The target is an acyl-CoA-binding protein from Dothideomycetes.

Target sequence: MTTSFQKAATDVKNLNSQPSNDELLELYGLYKIANGENIENADKPGMFDLKGKAKYNQWQKFVSEGVTKADAEKKYVELVGSLKQKYGFKG

Starting nanobody, numbered sequentially along the chain rather than by an antibody scheme: QVQLQESGGGLVQAGSSLRLACAATGSIFENYEFGWYRQAPGKQRGMVAIILDASTAAYADSVKGRFTISRDNAKNTVYLQMNSLKPEDTATYYCHADLMYDDILKKEQSDYWGQGTQVTVSS

This is the structural model for those sequences.
Amino acid sequence: MTTSFQKAATDVKNLNSQPSNDELLELYGLYKIANGENIENADKPGMFDLKGKAKYNQWQKFVSEGVTKADAEKKYVELVGSLKQKYGFKG
Amino acid sequence: QVQLQESGGGLVQAGSSLRLACAATGSIFENYEFGWYRQAPGKQRGMVAIILDASTAAYADSVKGRFTISRDNAKNTVYLQMNSLKPEDTATYYCHADLMYDDILKKEQSDYWGQGTQVTVSS
Repeated sequence: MTTSFQKAATDVKNLNSQPSNDELLELYGLYKIANGENIENADKPGMFDLKGKAKYNQWQKFVSEGVTKADAEKKYVELVGSLKQKYGFKG
Repeated sequence: QVQLQESGGGLVQAGSSLRLACAATGSIFENYEFGWYRQAPGKQRGMVAIILDASTAAYADSVKGRFTISRDNAKNTVYLQMNSLKPEDTATYYCHADLMYDDILKKEQSDYWGQGTQVTVSS
């Protein structure tokens, strides 16, 4: 876990506008892998938990693509950087 | 912040159809999961149908095959098509909006309710 990743995780909370759902799901999937969470140990979402299913599916997609912890940290930082440009950053 | 206004309720005979509409005002309609909930007198408010996007929806068993939820992002409107209505469907129907994935940004306030529209199905 890098200082750049920690800063990005803080900065994303201070965007001036809410990112799209696709962007939020990407942030979620990268964050889970960057934190070293194992999807095999995760509770599967319930039948009516549509948001939980979408989150789980995005995380699974990155796992199946072979995204490593180090790759996820880099991608997360890059994504947050692009979101700060797109949506504005409070400062 | 989102404001929700339901319409389309009324008194109908069993076997009839109704279409409820929920007009939403707000800048990020696409970021909300929407649902229809209903509450009959003396009962708890219960889920009828929820919709995440145009292809992702879920239904209570009691309405599956009879009701269809849909959303029109261009018109900021959510619909509930109710076919083959039964007296047991009599309730106040509420539109609900829940901001998707706000937990990723750790926001506090995430959901909103409409005022409700009455549906009464006579036997």

All structures and binding outcomes here are computed predictions, not measurements.

## Mutant 1: position 52

What does Leu52Phe do in the binder's CDR2? It is predicted to diminish binding sharply. The original leucine packs against Leu50 in a target helix, whereas the mutant cannot be placed on the target with confidence. A rigid aromatic ring may be too bulky here, though no reliable structure confirms a clash. The starting design remains the baseline.

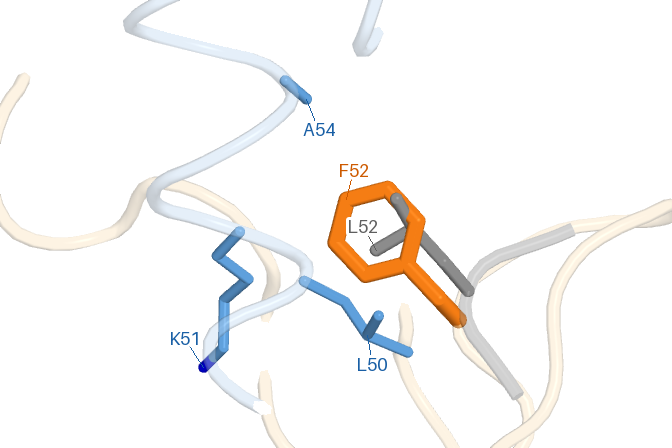
Leu52Phe with target Leu50, Lys51 and Ala54, showing the old side chain in gray, the new one in orange and target residues in blue. Throughout, dashed lines are the polar contacts of just the one model drawn; some don't hold up in repeat predictions, and the text doesn't count them.

## Mutant 2: position 31

How does Asn31Val fare in CDR1? Predicted affinity decreases. The asparagine hydrogen-bonds to the backbone of Pro19 in a target loop, which a valine side chain cannot do. Losing that bond is a plausible cause, but the mutant's binding geometry is uncertain. The baseline keeps Asn31.

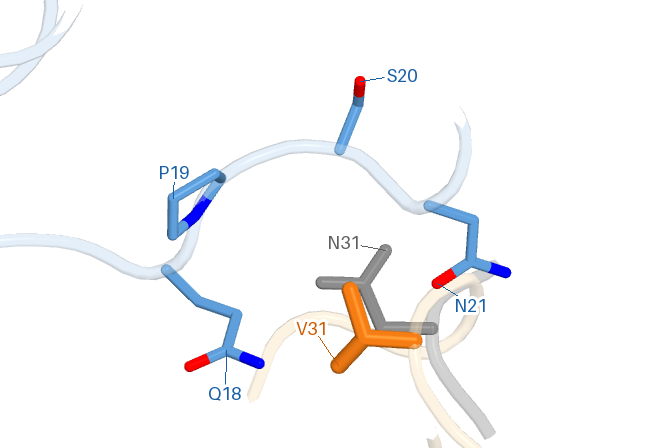
Asn31Val with target Gln18, Pro19, Ser20 and Asn21.

## Mutant 3: position 28

What follows from Ile28Leu in CDR1? It is predicted to boost binding. Isoleucine has no consistent contact with the target, while leucine, which branches farther from the backbone, packs against target Gln18. Binder Asn31 also gains a hydrogen bond to target Asn21, and binder Ile50 now packs against target Phe48, although binder Leu99 loosens its hold on Gln18. The benefit may come from this wider adjustment as well as the direct contact. Ile28Leu joins the baseline.

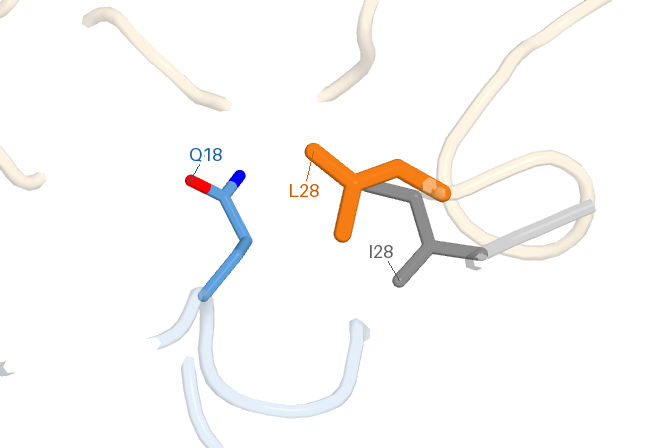
Ile28Leu with target Gln18.

## Mutant 4: position 98

Does Asp98Glu in CDR3 make a difference? Predicted affinity is essentially unchanged. Both acids form a salt bridge with target Lys51, whose long, flexible side chain can probably adjust to the extra methylene group. Asp98 stays in the baseline.

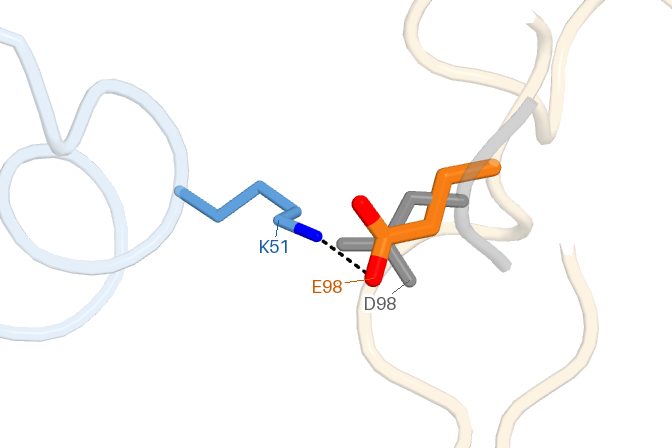
Asp98Glu with target Lys51.

## Mutant 5: position 31

How does Asn31Val behave with Leu28 in place? This mutant is inferior by the score. The baseline asparagine hydrogen-bonds to both the backbone of target Pro19 and target Asn21. Valine gives up these bonds and packs against target Gln18, while binder Leu28 loses its contact there.

Elsewhere, binder Tyr101 gains packing with target Ala54 and binder Lys107 a hydrogen bond to Gln18. These gains apparently do not repay the lost bonds, and the edit is dropped.

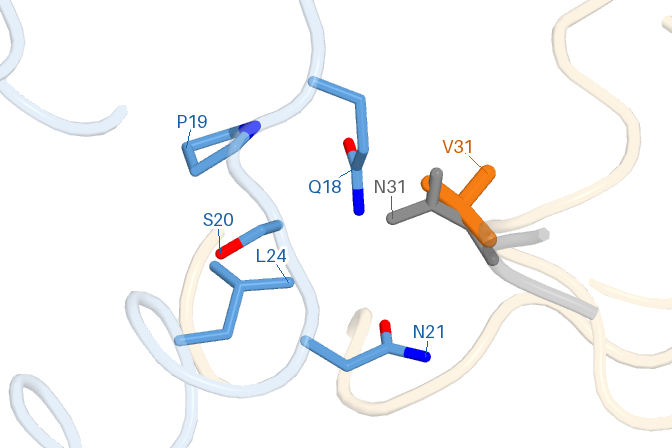
Asn31Val with target Gln18, Pro19, Ser20, Asn21 and Leu24.

## Mutant 6: position 50

What happens with Ile50Tyr in CDR2? Predicted affinity decreases steeply. The binder's isoleucine rests against a hydrophobic patch formed by target Phe48 and Leu50. With tyrosine, no dependable arrangement of the complex emerges. Its large ring and polar hydroxyl may be hard to accommodate there, so the baseline keeps isoleucine.

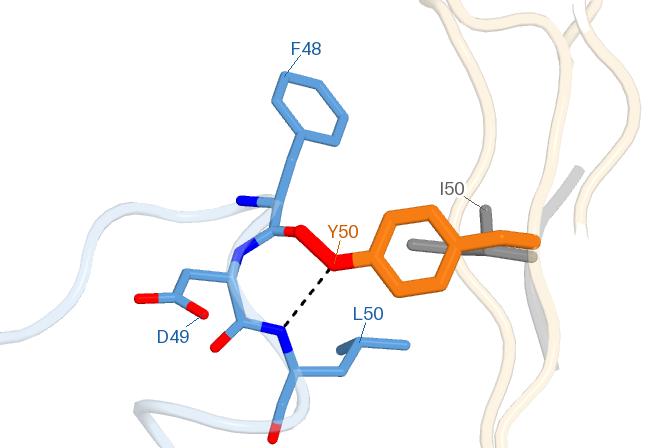
Ile50Tyr with target Phe48, Asp49 and Leu50.

## Mutant 7: position 99

What is the effect of Leu99Ile in CDR3? It is predicted to diminish binding. Leucine only grazes target Gln18, isoleucine grazes Gln18 and Lys51, and binder Leu105 gains packing against Gln18. These contacts do not explain the decline. Branching next to the backbone might disturb the loop's shape, but that is conjecture. Leu99 is retained.

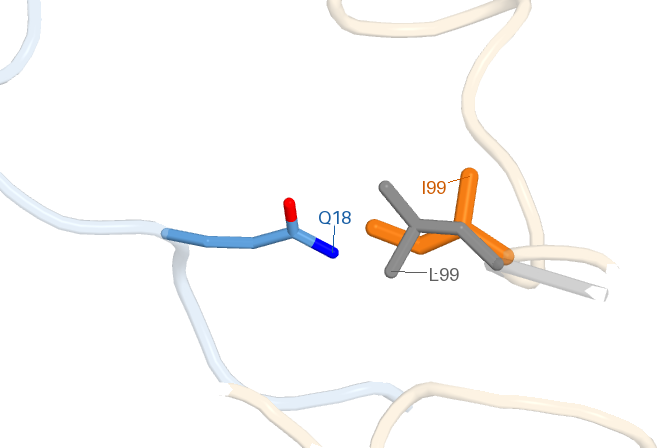
Leu99Ile with target Gln18.

## Mutant 8: position 50

How does Ile50Val compare with the baseline? It is inferior by the score and is set aside. Isoleucine reaches both target Phe48 and Leu50, whereas valine, one carbon smaller, packs only against Leu50. Together with the tyrosine result, this suggests a closely fitted site that needs enough hydrophobic bulk to span both residues but has little room for more.

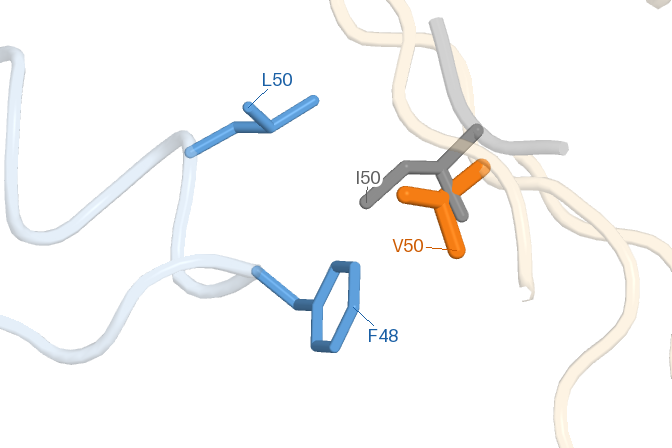
Ile50Val with target Phe48 and Leu50.

## Mutant 9: position 59

What does Tyr59Phe change in CDR2? The score stays about level. Either ring merely brushes target Phe48, so the tyrosine hydroxyl appears to contribute little to the interface. The baseline is unchanged.

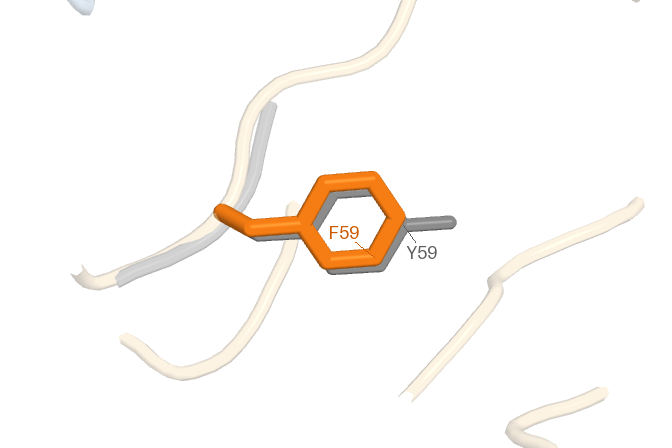
Tyr59Phe, with no target residue close enough to be drawn.

## Mutant 10: position 107

What comes of Lys107Thr in CDR3? Predicted affinity decreases. Lysine lightly touches target Lys13 and Gln18, while the shorter threonine makes no lasting contact. Binder Leu105 gains packing against Gln18, evidently without compensating. Lysine's reach or positive charge may matter, although such faint contacts offer only a weak explanation. Lys107 stays.

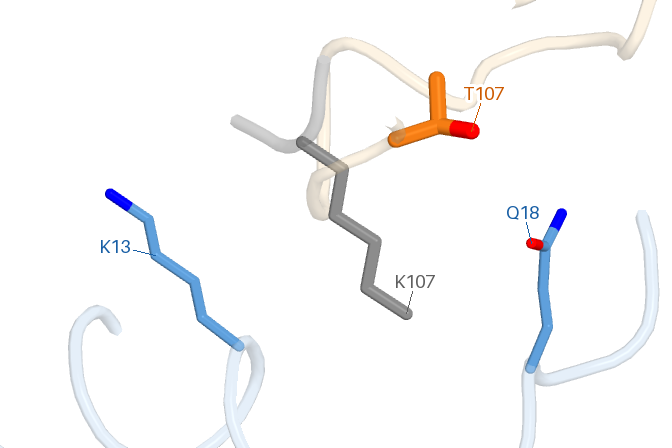
Lys107Thr with target Lys13 and Gln18.

## Mutant 11: position 31

How does Asn31Glu perform? It is predicted to diminish binding. Glutamate hydrogen-bonds to target Asn21, including its backbone, but loses the asparagine's bond to the backbone of target Pro19.

Proline has no backbone NH, so that bond needs a donor for its carbonyl oxygen. Asparagine's amide provides one, while neither valine nor charged glutamate does. This likely explains why both replacements fall short, and the baseline keeps Asn31.

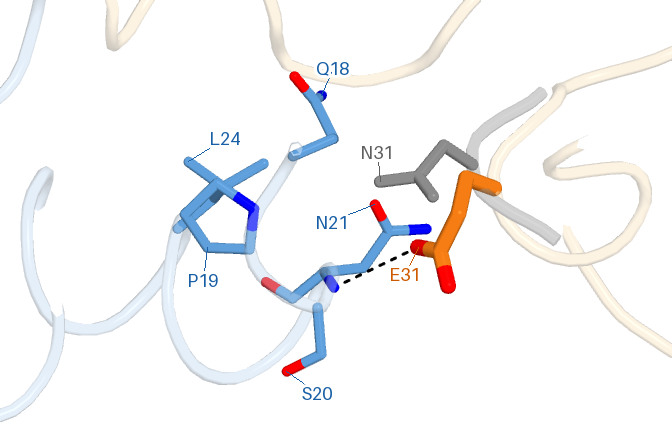
Asn31Glu with target Gln18, Pro19, Ser20, Asn21 and Leu24.

## Mutant 12: position 59

Does Tyr59His shift the outcome? Predicted affinity holds roughly steady. Like tyrosine, the smaller and more polar histidine only skims target Phe48. With three different rings behaving alike, this position seems peripheral to the interface. The edit is not carried forward.

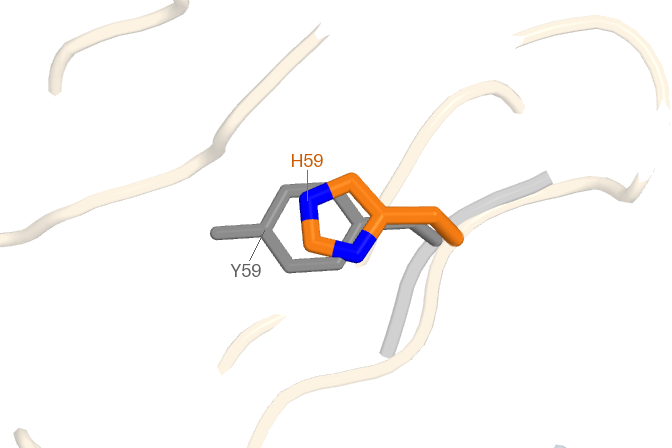
Tyr59His, with no target residue close enough to be drawn.

## Mutant 13: position 52

Where does Leu52Ile leave the design? It is superior by the score. Both isomers pack against target Leu50, so the contacts alone do not account for the gain. Isoleucine branches closer to the backbone and may sit more comfortably in a space that seems unsuited to phenylalanine. The baseline now carries Ile28Leu + Leu52Ile.

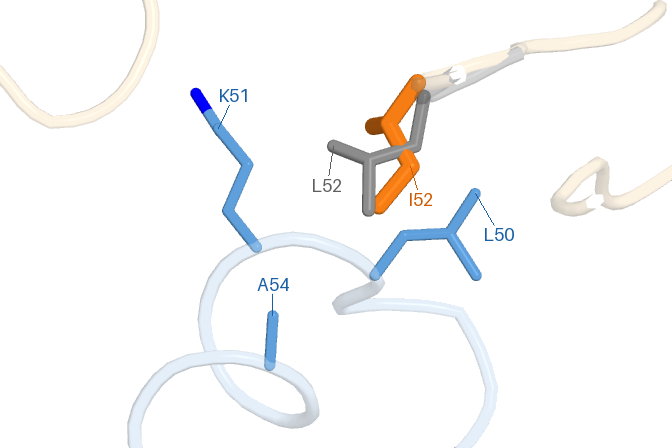
Leu52Ile with target Leu50, Lys51 and Ala54.

## Mutant 14: position 107

What does Lys107Arg do? Predicted affinity hardly moves. In this baseline, lysine sits at the fringe of target Lys13 and Leu15. Arginine forms hydrogen bonds to target Gln18 and the backbone of Leu15, but exposed bonds compete with water and may bring little net benefit. Considered alongside threonine, the result suggests that a long, basic side chain suits this position. Lysine remains in the baseline.

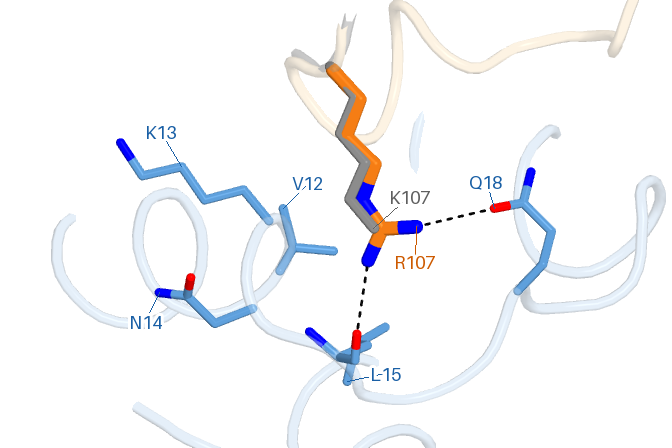
Lys107Arg with target Val12, Lys13, Asn14, Leu15 and Gln18.

## Mutant 15: position 102

What is the result of Asp102Gln in CDR3? It is predicted to boost binding greatly. Aspartate makes only marginal contact with target Gln18, whereas the longer, neutral glutamine hydrogen-bonds to it. Binder Glu33 also gains a salt bridge with target Lys51, and binder Ile104 adds packing against target Leu27 and Lys55, while binder Met100 loses its packing with target Asn21.

The new bond, the removal of a negative charge and a better seating of CDR3 could all contribute. The baseline becomes Ile28Leu + Leu52Ile + Asp102Gln.

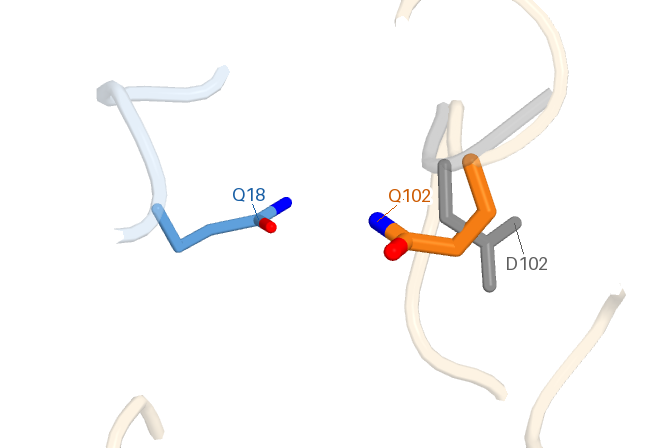
Asp102Gln with target Gln18.

## Mutant 16: position 52

How does the design respond to Ile52Ala? The mutant is comparable by the score. Alanine still packs against target Leu50, although binder Ala58 loses its contact with that residue and binder Glu33 loses packing against target Lys51.

Position 52 thus seems to need little bulk. Avoiding an awkward fit may matter more, which would agree with the weaker showing of leucine and especially phenylalanine. The baseline keeps Ile52.

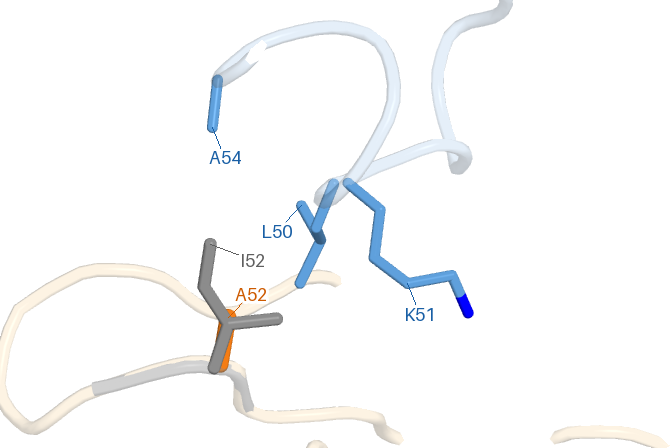
Ile52Ala with target Leu50, Lys51 and Ala54.

## Mutant 17: position 103

What effect does Asp103Glu have in CDR3? Predicted binding is much the same. The salt bridge with target Lys55 survives the longer side chain, though binder Ile104 no longer packs against that lysine. As at position 98, either acid appears able to pair with a flexible partner. Asp103 is kept.

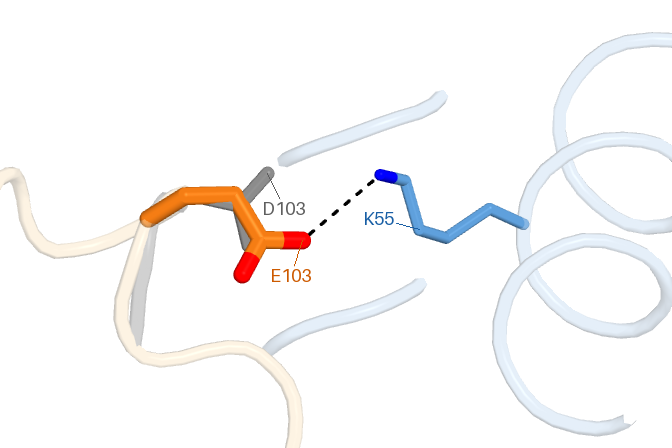
Asp103Glu with target Lys55.

## Mutant 18: position 102

How does Gln102Arg turn out? Predicted affinity shows no clear change. Arginine preserves the hydrogen bond to target Gln18. Binder Leu99 and Leu105 gain packing against Gln18, and the backbone of binder Met100 hydrogen-bonds to it, all without evident benefit. Glutamine and arginine are both longer than aspartate, can donate hydrogen bonds and lack a negative charge, and any of these shared traits may matter. The baseline keeps Gln102.

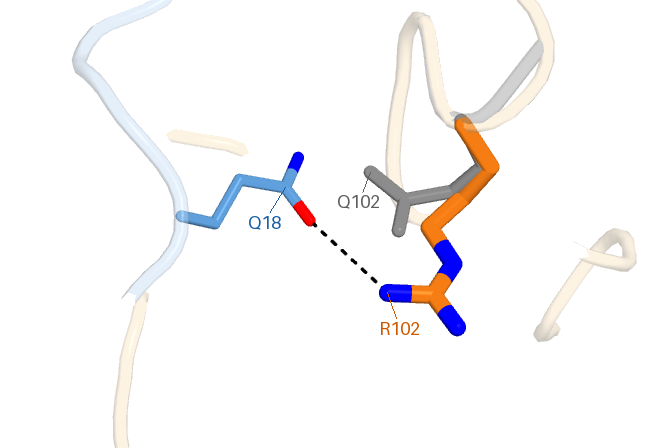
Gln102Arg with target Gln18.

## The resulting design

The best design overall carries Ile28Leu + Leu52Ile + Asp102Gln. It is far superior to the starting nanobody by the score, and its interface is predicted with confidence.

Final sequence: QVQLQESGGGLVQAGSSLRLACAATGSLFENYEFGWYRQAPGKQRGMVAIIIDASTAAYADSVKGRFTISRDNAKNTVYLQMNSLKPEDTATYYCHADLMYQDILKKEQSDYWGQGTQVTVSS

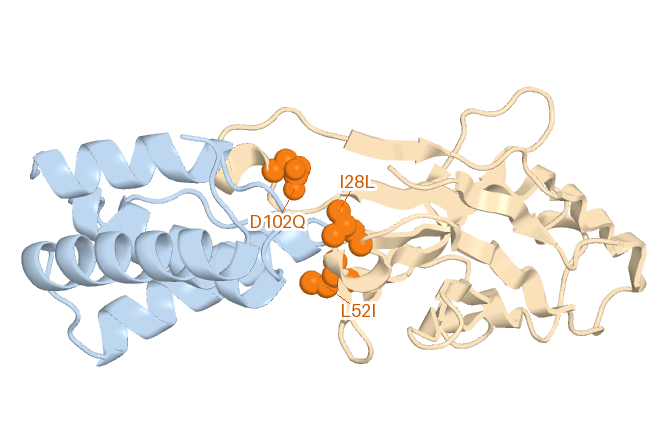
The whole final complex, with the target in pale blue, the binder in pale orange and side chains that differ from the start as orange spheres.

## What this target wants from a binder

The predictions favor hydrogen-bond donors along the target loop containing Gln18 and Pro19. Binder position 31 does best with asparagine, which engages both the Pro19 backbone and target Asn21. Position 102 prefers glutamine or arginine reaching Gln18, and leucine at position 28 adds packing against the same residue.

At the hydrophobic patch of target Phe48 and Leu50, the predictions favor a close aliphatic fit, with isoleucine at binder position 50 and isoleucine or alanine at 52. Binder Met47, Thr56 and Ala58 complete this contact. Target Lys51 pairs with binder Glu33 and Asp98, and target Lys55 with binder Asp103. Glutamate serves about equally well at 98 or 103.

Binder Tyr101, Ile104 and Leu105 cover the helical surface around target Leu24, collectively reaching Val12, Leu25, Leu27 and Tyr28. Their aromatic and aliphatic side chains suit that surface, although no edit tests them. Leucine is preferred to isoleucine at binder position 99, lysine or arginine suits 107, and 59 tolerates each ring tried.

The predictions argue against aromatic bulk at binder positions 50 and 52, shrinking 50 to valine, removing the donor at 31, aspartate at 102 and threonine at 107. Extra contacts alone are a poor guide, since several mutants gain them with no rise in predicted affinity.